Mutating a minibinder against a Burkholderia MarR regulator

The target is a MarR family winged helix-turn-helix transcriptional regulator from Burkholderia.

Target sequence: MPAHVHGLTSARWQVLGAIAMATEAPSIPQIADAMGITRQAVLKQINVLTGDGLVDALPNPAHKRSPLYALTPRGEAAYQAVVGQWQQHVREIAGNFSSADLDAAIRVLS

Starting binder sequence: MSEEEVVRVLRSFAEEVRRLGFNRNFARHVLTAVLAVLSAARRGEDAEEVLEEVVSSLPFGPGHQRRAREQARKLVEGLSS

Predicted structure:
Amino acid sequence: MPAHVHGLTSARWQVLGAIAMATEAPSIPQIADAMGITRQAVLKQINVLTGDGLVDALPNPAHKRSPLYALTPRGEAAYQAVVGQWQQHVREIAGNFSSADLDAAIRVLS
Amino acid sequence: MSEEEVVRVLRSFAEEVRRLGFNRNFARHVLTAVLAVLSAARRGEDAEEVLEEVVSSLPFGPGHQRRAREQARKLVEGLSS
């Protein structure tokens, strides 16, 4: 793992990633299930991410006491910065490939 | 390989991504890995070795890495047929 991403695979970044890659804004039980860790461990990281302004709690119509979580604009920017560093590292490993090919494949999936 | 076959492979991939509970962000990471592998293979590099290097550097947890590896492998095989 490159030095510039050291610590980005911590529980904080894993929880942020689980939120960013979930089909819909997840609840803490849903994040815990997806990650295979306890709800208490997820809550600990949610508190850190919320305190840092990276994640917000949203109302959960199905379960009032179990908020849903989504990335804030700062959280989205942090997610994209980490992804960008990874993508740069990928091009260092594998050489350049066309952004147009990636965009075209993404359009097919939409 | 025809465009129709490519679309079928990508559609099957999209269905699996949704079945696993992942969104387009995850799909984009997998596609990034696939394009990197195919590019490296065109240069004569070992596709499996490149795939492992790319996926193991994903900045998220080993579960995400494992799922991305599985899906990228399926896609590389499907797109190379």

Every structure and binding outcome here is a computed prediction rather than a measurement.

Does F22→R strengthen binding? F22, in a binder loop, rests against target M21 and hydrogen-bonds through its backbone to target T23.

Prediction: No, binding gets much weaker. R22 holds no steady contact, and neighboring binder G21 loses its backbone-to-backbone bond with T23. A flexible, charged side chain probably cannot support the loop as the ring does.

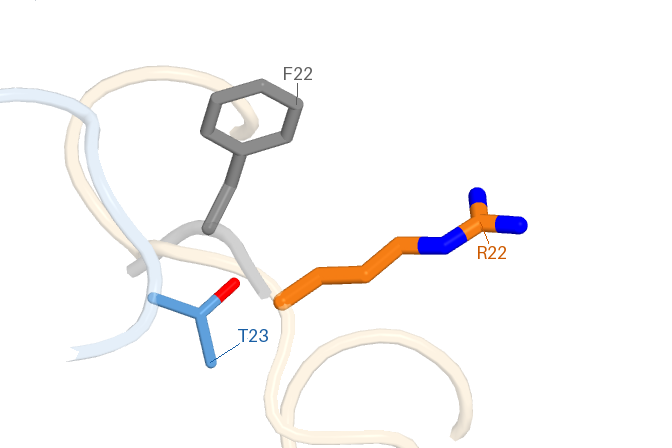
F22→R near target T23, with the old binder laid onto the new pose, the old side chain gray, the new one orange and target residues blue. The close-ups each come from a single predicted structure, whose polar contacts are dashed; only those that persist from model to model count as bonds in the text.

What consequence does V54→I have for binding? V54, in the binder's third helix, touches target V90, and its backbone hydrogen-bonds to target W86.

Prediction: Binding becomes stronger. I54 keeps both contacts and also nestles against target W86 and I93, so its extra carbon seems to fill spare room on this hydrophobic surface. This candidate becomes the parent sequence.

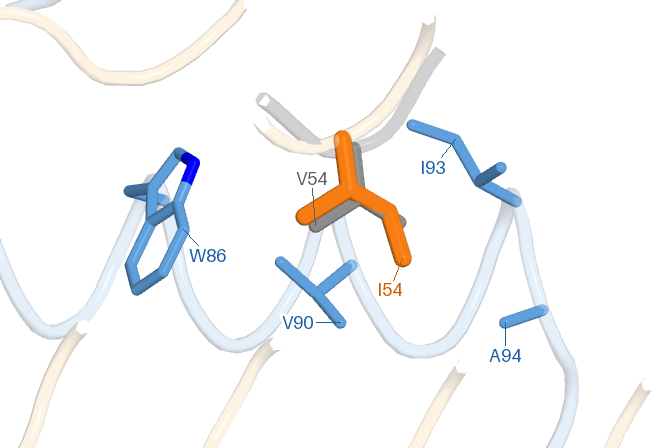
V54→I with target W86, V90, I93 and A94.

I need a binder at least as good as the parent sequence. Does F22→M + T32→V clear that bar? Binder F22 touches target M21 and T23, while T32, in the second helix, lies against target W86.

Prediction: No, it falls far short. V32 keeps W86 and adds target Q87, but M22 has no lasting contact, and the backbone-to-backbone bond between binder G21 and T23 disappears again. The resemblance to F22→R points to the missing ring, although T32→V may contribute.

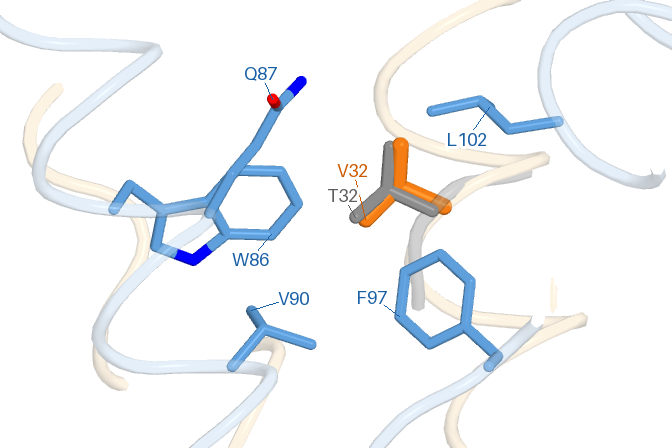
T32→V with target W86, Q87, V90, F97 and L102.

Does N25→Y strengthen binding? N25, early in the binder's second helix, hydrogen-bonds to the backbone of target A20 and touches target M21 and Y79.

Prediction: No, binding gets weaker. Y25 contacts A20 and Y79 and hydrogen-bonds to target E76, but gives up the bond to A20. Binder R28 also loses its salt bridge with target D103. The short amide apparently suits this spot better than a long ring.

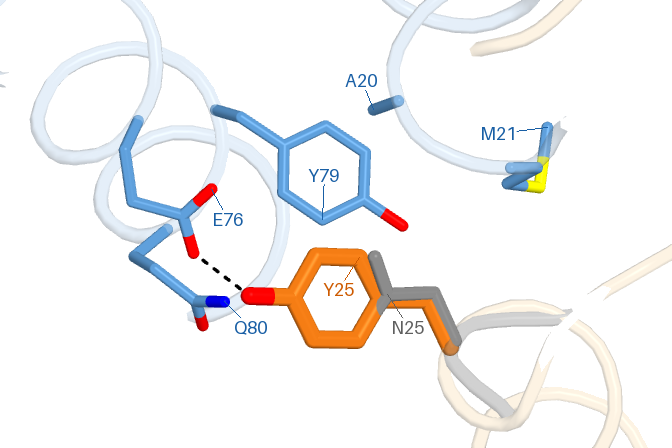
N25→Y with target A20, M21, E76, Y79 and Q80.

What consequence does N23→F + F26→M have? The binder's loop residue N23 touches target M21 and A22 and hydrogen-bonds to the backbone of target A20, M21 and A22. Binder F26, in the second helix, leans on M21.

Prediction: Binding becomes much weaker. The binder can no longer be placed reliably on the target. Phenylalanine cannot make asparagine's side-chain hydrogen bonds, which is a plausible cause, but the two mutations cannot be judged separately.

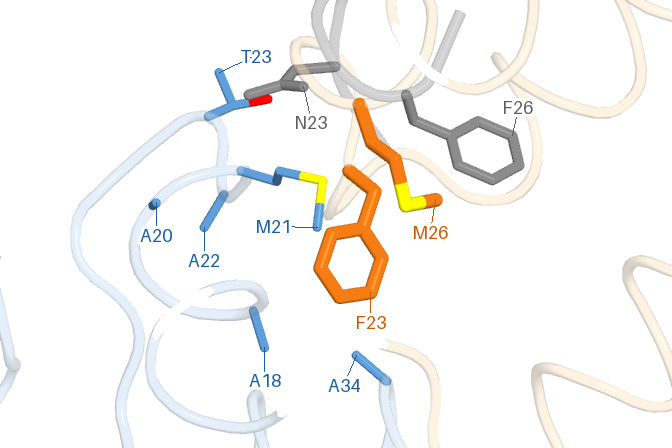
N23→F + F26→M with target A18, A20, M21, A22, T23 and A34.

Is L10→V + F22→A at least as good as the parent sequence? L10, in the binder's first helix, meets target A105 and V108, and F22 meets target M21 and T23.

Prediction: No, it falls far short. V10 retains only A105, A22 makes no stable contact, and binder G21 again loses its backbone-to-backbone bond with T23. Removing the ring may be explanation enough, since L10's contact with V108 also vanishes in the earlier candidates lacking it.

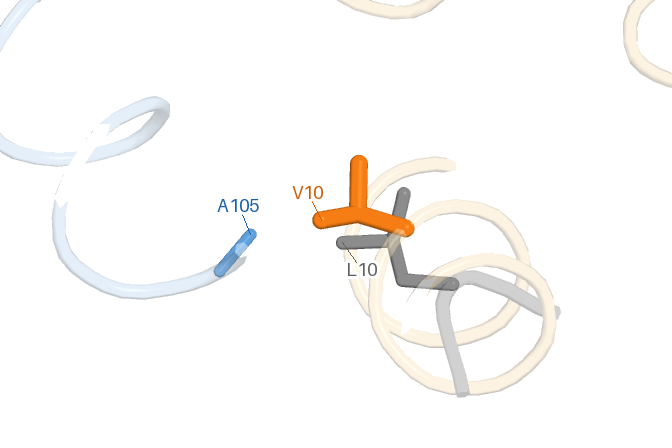
L10→V near target A105, with the old binder laid onto the new pose.

Does N25→A strengthen binding? Binder N25 sits against target M21 and Y79 while hydrogen-bonding to the backbone of target A20.

Prediction: No, binding gets weaker. A25 only grazes those residues. Larger tyrosine and smaller alanine both forfeit the bond to A20, suggesting that this bond is what makes asparagine useful.

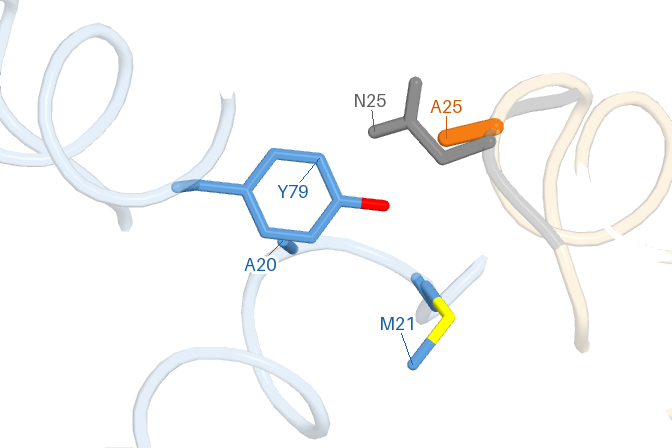
N25→A with target A20, M21 and Y79.

What consequence does N23→E have? Binder N23 ties its loop to the target's backbone from A20 through A22.

Prediction: Binding becomes much weaker. No dependable binding arrangement emerges. Glutamate is longer, negatively charged and unable to donate side-chain hydrogen bonds to backbone carbonyls. As with phenylalanine, the likely problem is the loss of asparagine's amide, and this time no other mutation is involved.

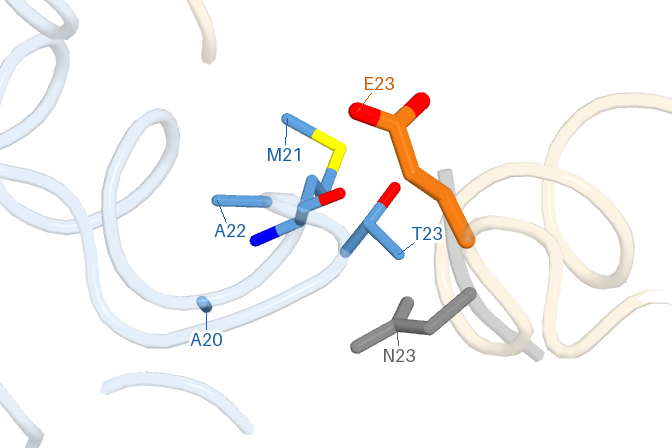
N23→E with target A20, M21, A22 and T23.

Does H29→W + S39→I meet the standard of the parent sequence? In the binder's second helix, H29 hydrogen-bonds to target Y79 and touches target M21, V83 and W86. Binder S39 hydrogen-bonds to the backbone of target N96.

Prediction: No, it falls far short. W29 keeps the Y79 bond, V83 and W86 but leaves M21, while I39 trades its hydrogen bond for contact with target F97. Binder V7, L10 and I54 lose contacts too. Added bulk may shift the helices, though either mutation could be responsible.

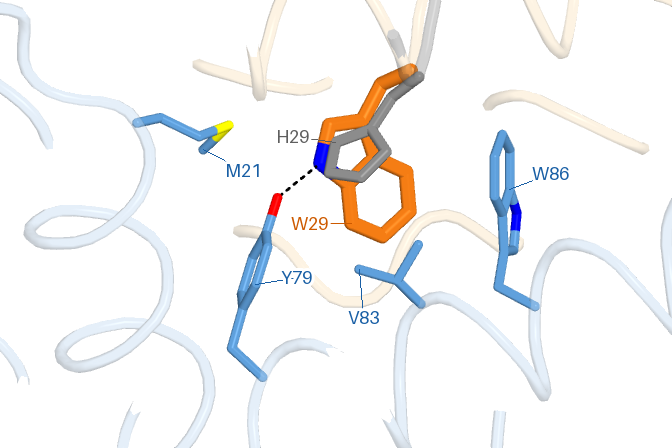
H29→W with target M21, Y79, V83 and W86.

Does H29→N + L35→F strengthen binding? Binder H29 bonds to target Y79 amid M21, V83 and W86. Further along the same helix, L35 lies against target F97, D101 and L102.

Prediction: Yes, it strengthens binding. The smaller N29 preserves the Y79 bond and the W86 contact, and F35 keeps leucine's partners while reaching target A105. The ring may fill this largely hydrophobic patch more fully, but neither mutation is tested alone. Both join I54 in the new parent sequence.

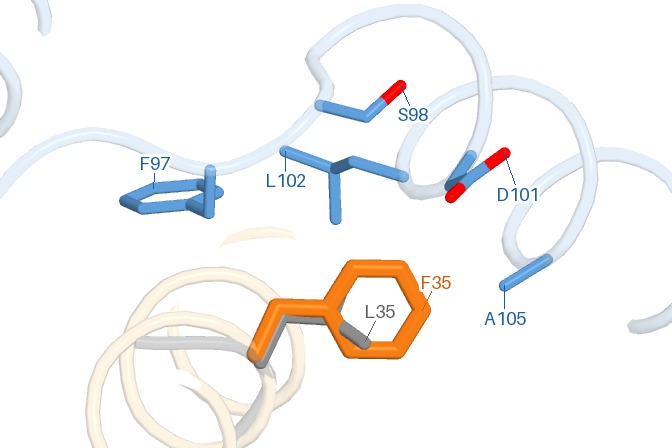
L35→F with target F97, S98, D101, L102 and A105.

What consequence does R28→V + L58→A have? R28, in the binder's second helix, forms a salt bridge with target D103 and touches target I106. L58, in a binder loop, rests on target W86.

Prediction: Essentially none; binding stays about the same. V28 still touches I106 and A58 still touches W86. The loop rearranges: binder F60 leaves target G17 and Y79 for W86, and binder P62 and G63 reach target I37 and M35, respectively. The salt bridge seems dispensable, unless these new contacts offset its loss. The parent sequence is kept.

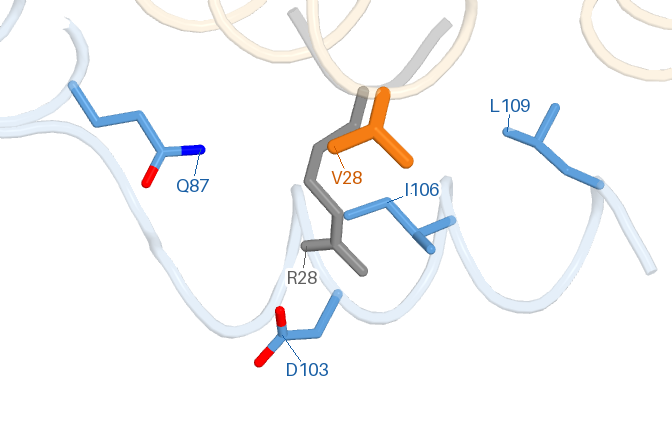
R28→V with target Q87, D103, I106 and L109.

Is A14→G + F22→Y at least as good as the parent sequence? A14, in the binder's first helix, touches target L109. In the current parent, F22 contacts the target only through its backbone bond to T23.

Prediction: Yes, it roughly matches it, without replacing it. G14 merely brushes L109, and binder L31 loses contact with that residue. Y22 keeps the T23 bond and touches target M21. Unlike arginine, methionine or alanine, tyrosine retains an aromatic ring, which probably keeps the loop in shape.

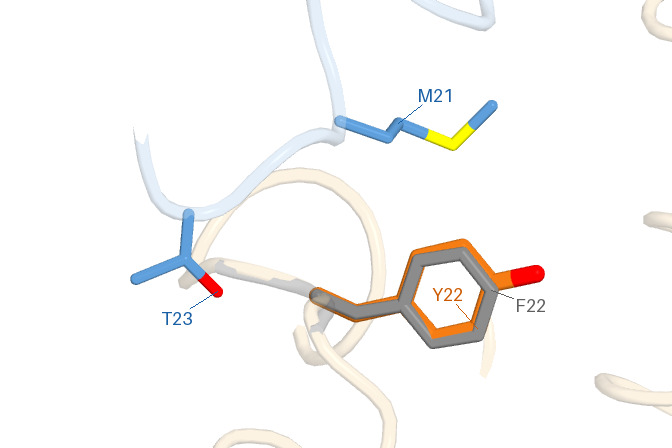
F22→Y with target M21 and T23.

Does F22→Y + A36→G strengthen binding? The backbone of binder F22 bonds to target T23, and A36, in the second helix, sits against target F97.

Prediction: No, binding stays about the same, and neither mutation is carried forward. Y22 again holds T23 and touches target M21. G36 only skims target V90, A94 and F97, while binder T32 picks up V90. Alanine's methyl group appears to matter little, at least alongside Y22.

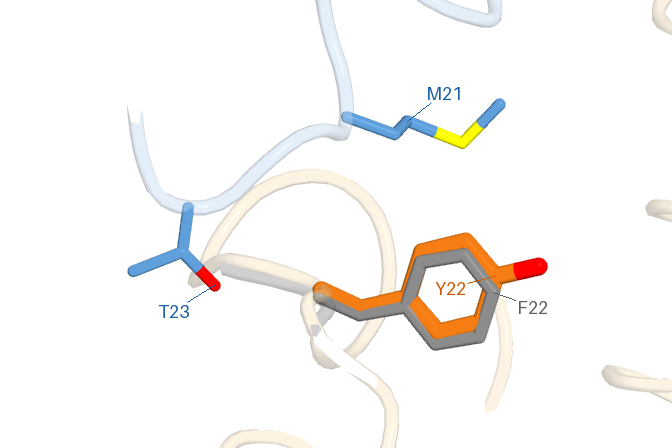
F22→Y beside target M21 and T23.

What consequence does A36→L have? The methyl group of binder A36 faces target F97.

Prediction: Binding becomes much weaker. The model finds no convincing way to seat this candidate. Since glycine is tolerated here, the helix probably lies too close to the target to leave room for leucine.

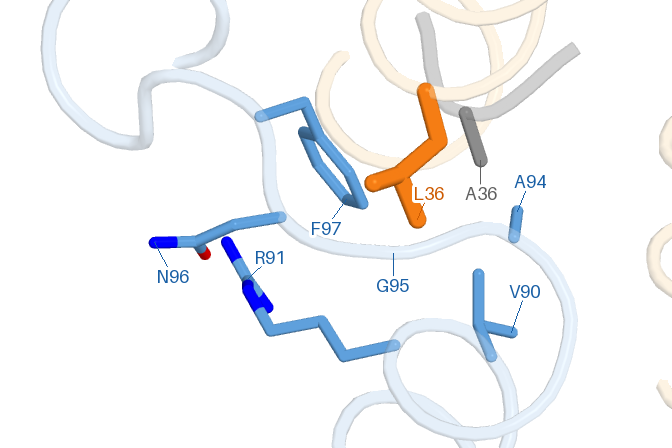
A36→L laid onto the earlier design's pose, with target V90, R91, A94, G95, N96 and F97.

Does F22→Y + S39→A hold up against the parent sequence? Binder F22 bonds through its backbone to target T23, and the hydroxyl of binder S39 bonds to the backbone of target N96.

Prediction: Yes, it about matches it, and the parent stays. Y22 keeps T23 and adds target M21, while A39 gives up the hydrogen bond and touches target F97. That bond looks expendable here, hinting that bulk is the more likely trouble in H29→W + S39→I.

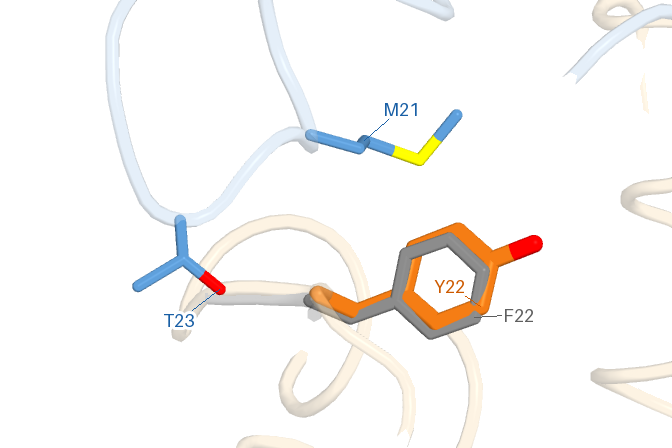
F22→Y next to target M21 and T23.

Does L10→K + S57→V strengthen binding? Binder L10 lies against target A105 and V108, and S57, in the third helix, hydrogen-bonds to target W86.

Prediction: No, binding gets much weaker. K10 makes only glancing contact with target V108 and L109, and binder V7 loses V108. V57 touches target M1 and H89 instead of bonding to W86. A charge on a hydrophobic face and a missing hydroxyl could each be costly, and their shares are unknown.

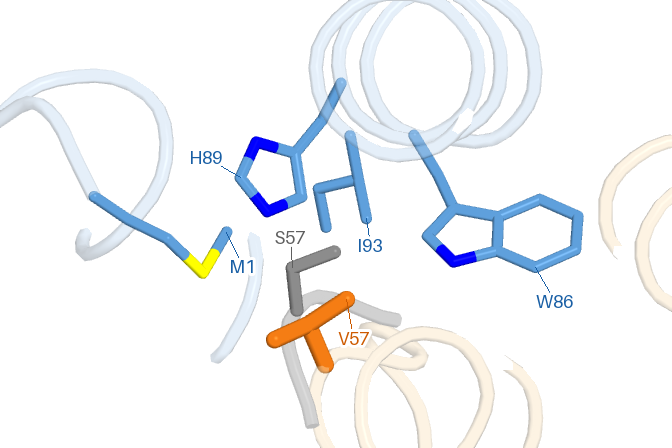
S57→V with target M1, W86, H89 and I93.

The best design overall carries H29→N + L35→F + V54→I. It is predicted to bind much more strongly than the starting binder, with a confidently modelled interface.

Final binder sequence: MSEEEVVRVLRSFAEEVRRLGFNRNFARNVLTAVFAVLSAARRGEDAEEVLEEIVSSLPFGPGHQRRAREQARKLVEGLSS

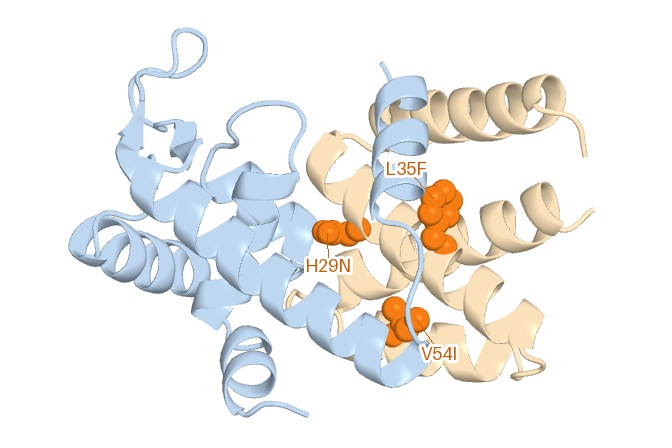
The whole final complex, with the target pale blue, the binder pale orange and side chains that differ from the start as orange spheres.

What does this target want from a binder? Around target A20 to T23, the predictions favor asparagine at binder positions 23 and 25, bonding to the target's backbone, and an aromatic ring, phenylalanine or tyrosine, at 22. Along the target's hydrophobic helices, they favor isoleucine at binder 54, against target W86, V90 and I93. They also favor the pairing of a compact hydrogen-bonding residue at 29, facing target Y79, with phenylalanine at 35, between target F97 and A105. Binder position 36 should stay as small as alanine or glycine, whereas the R28 salt bridge and the S39 hydrogen bond appear negotiable.

The predictions argue most clearly against replacing N23 or N25, removing the ring at 22, or enlarging 36. With less certainty, because the mutations come in pairs, they discourage added bulk at 29 and 39 and giving up binder L10 or S57.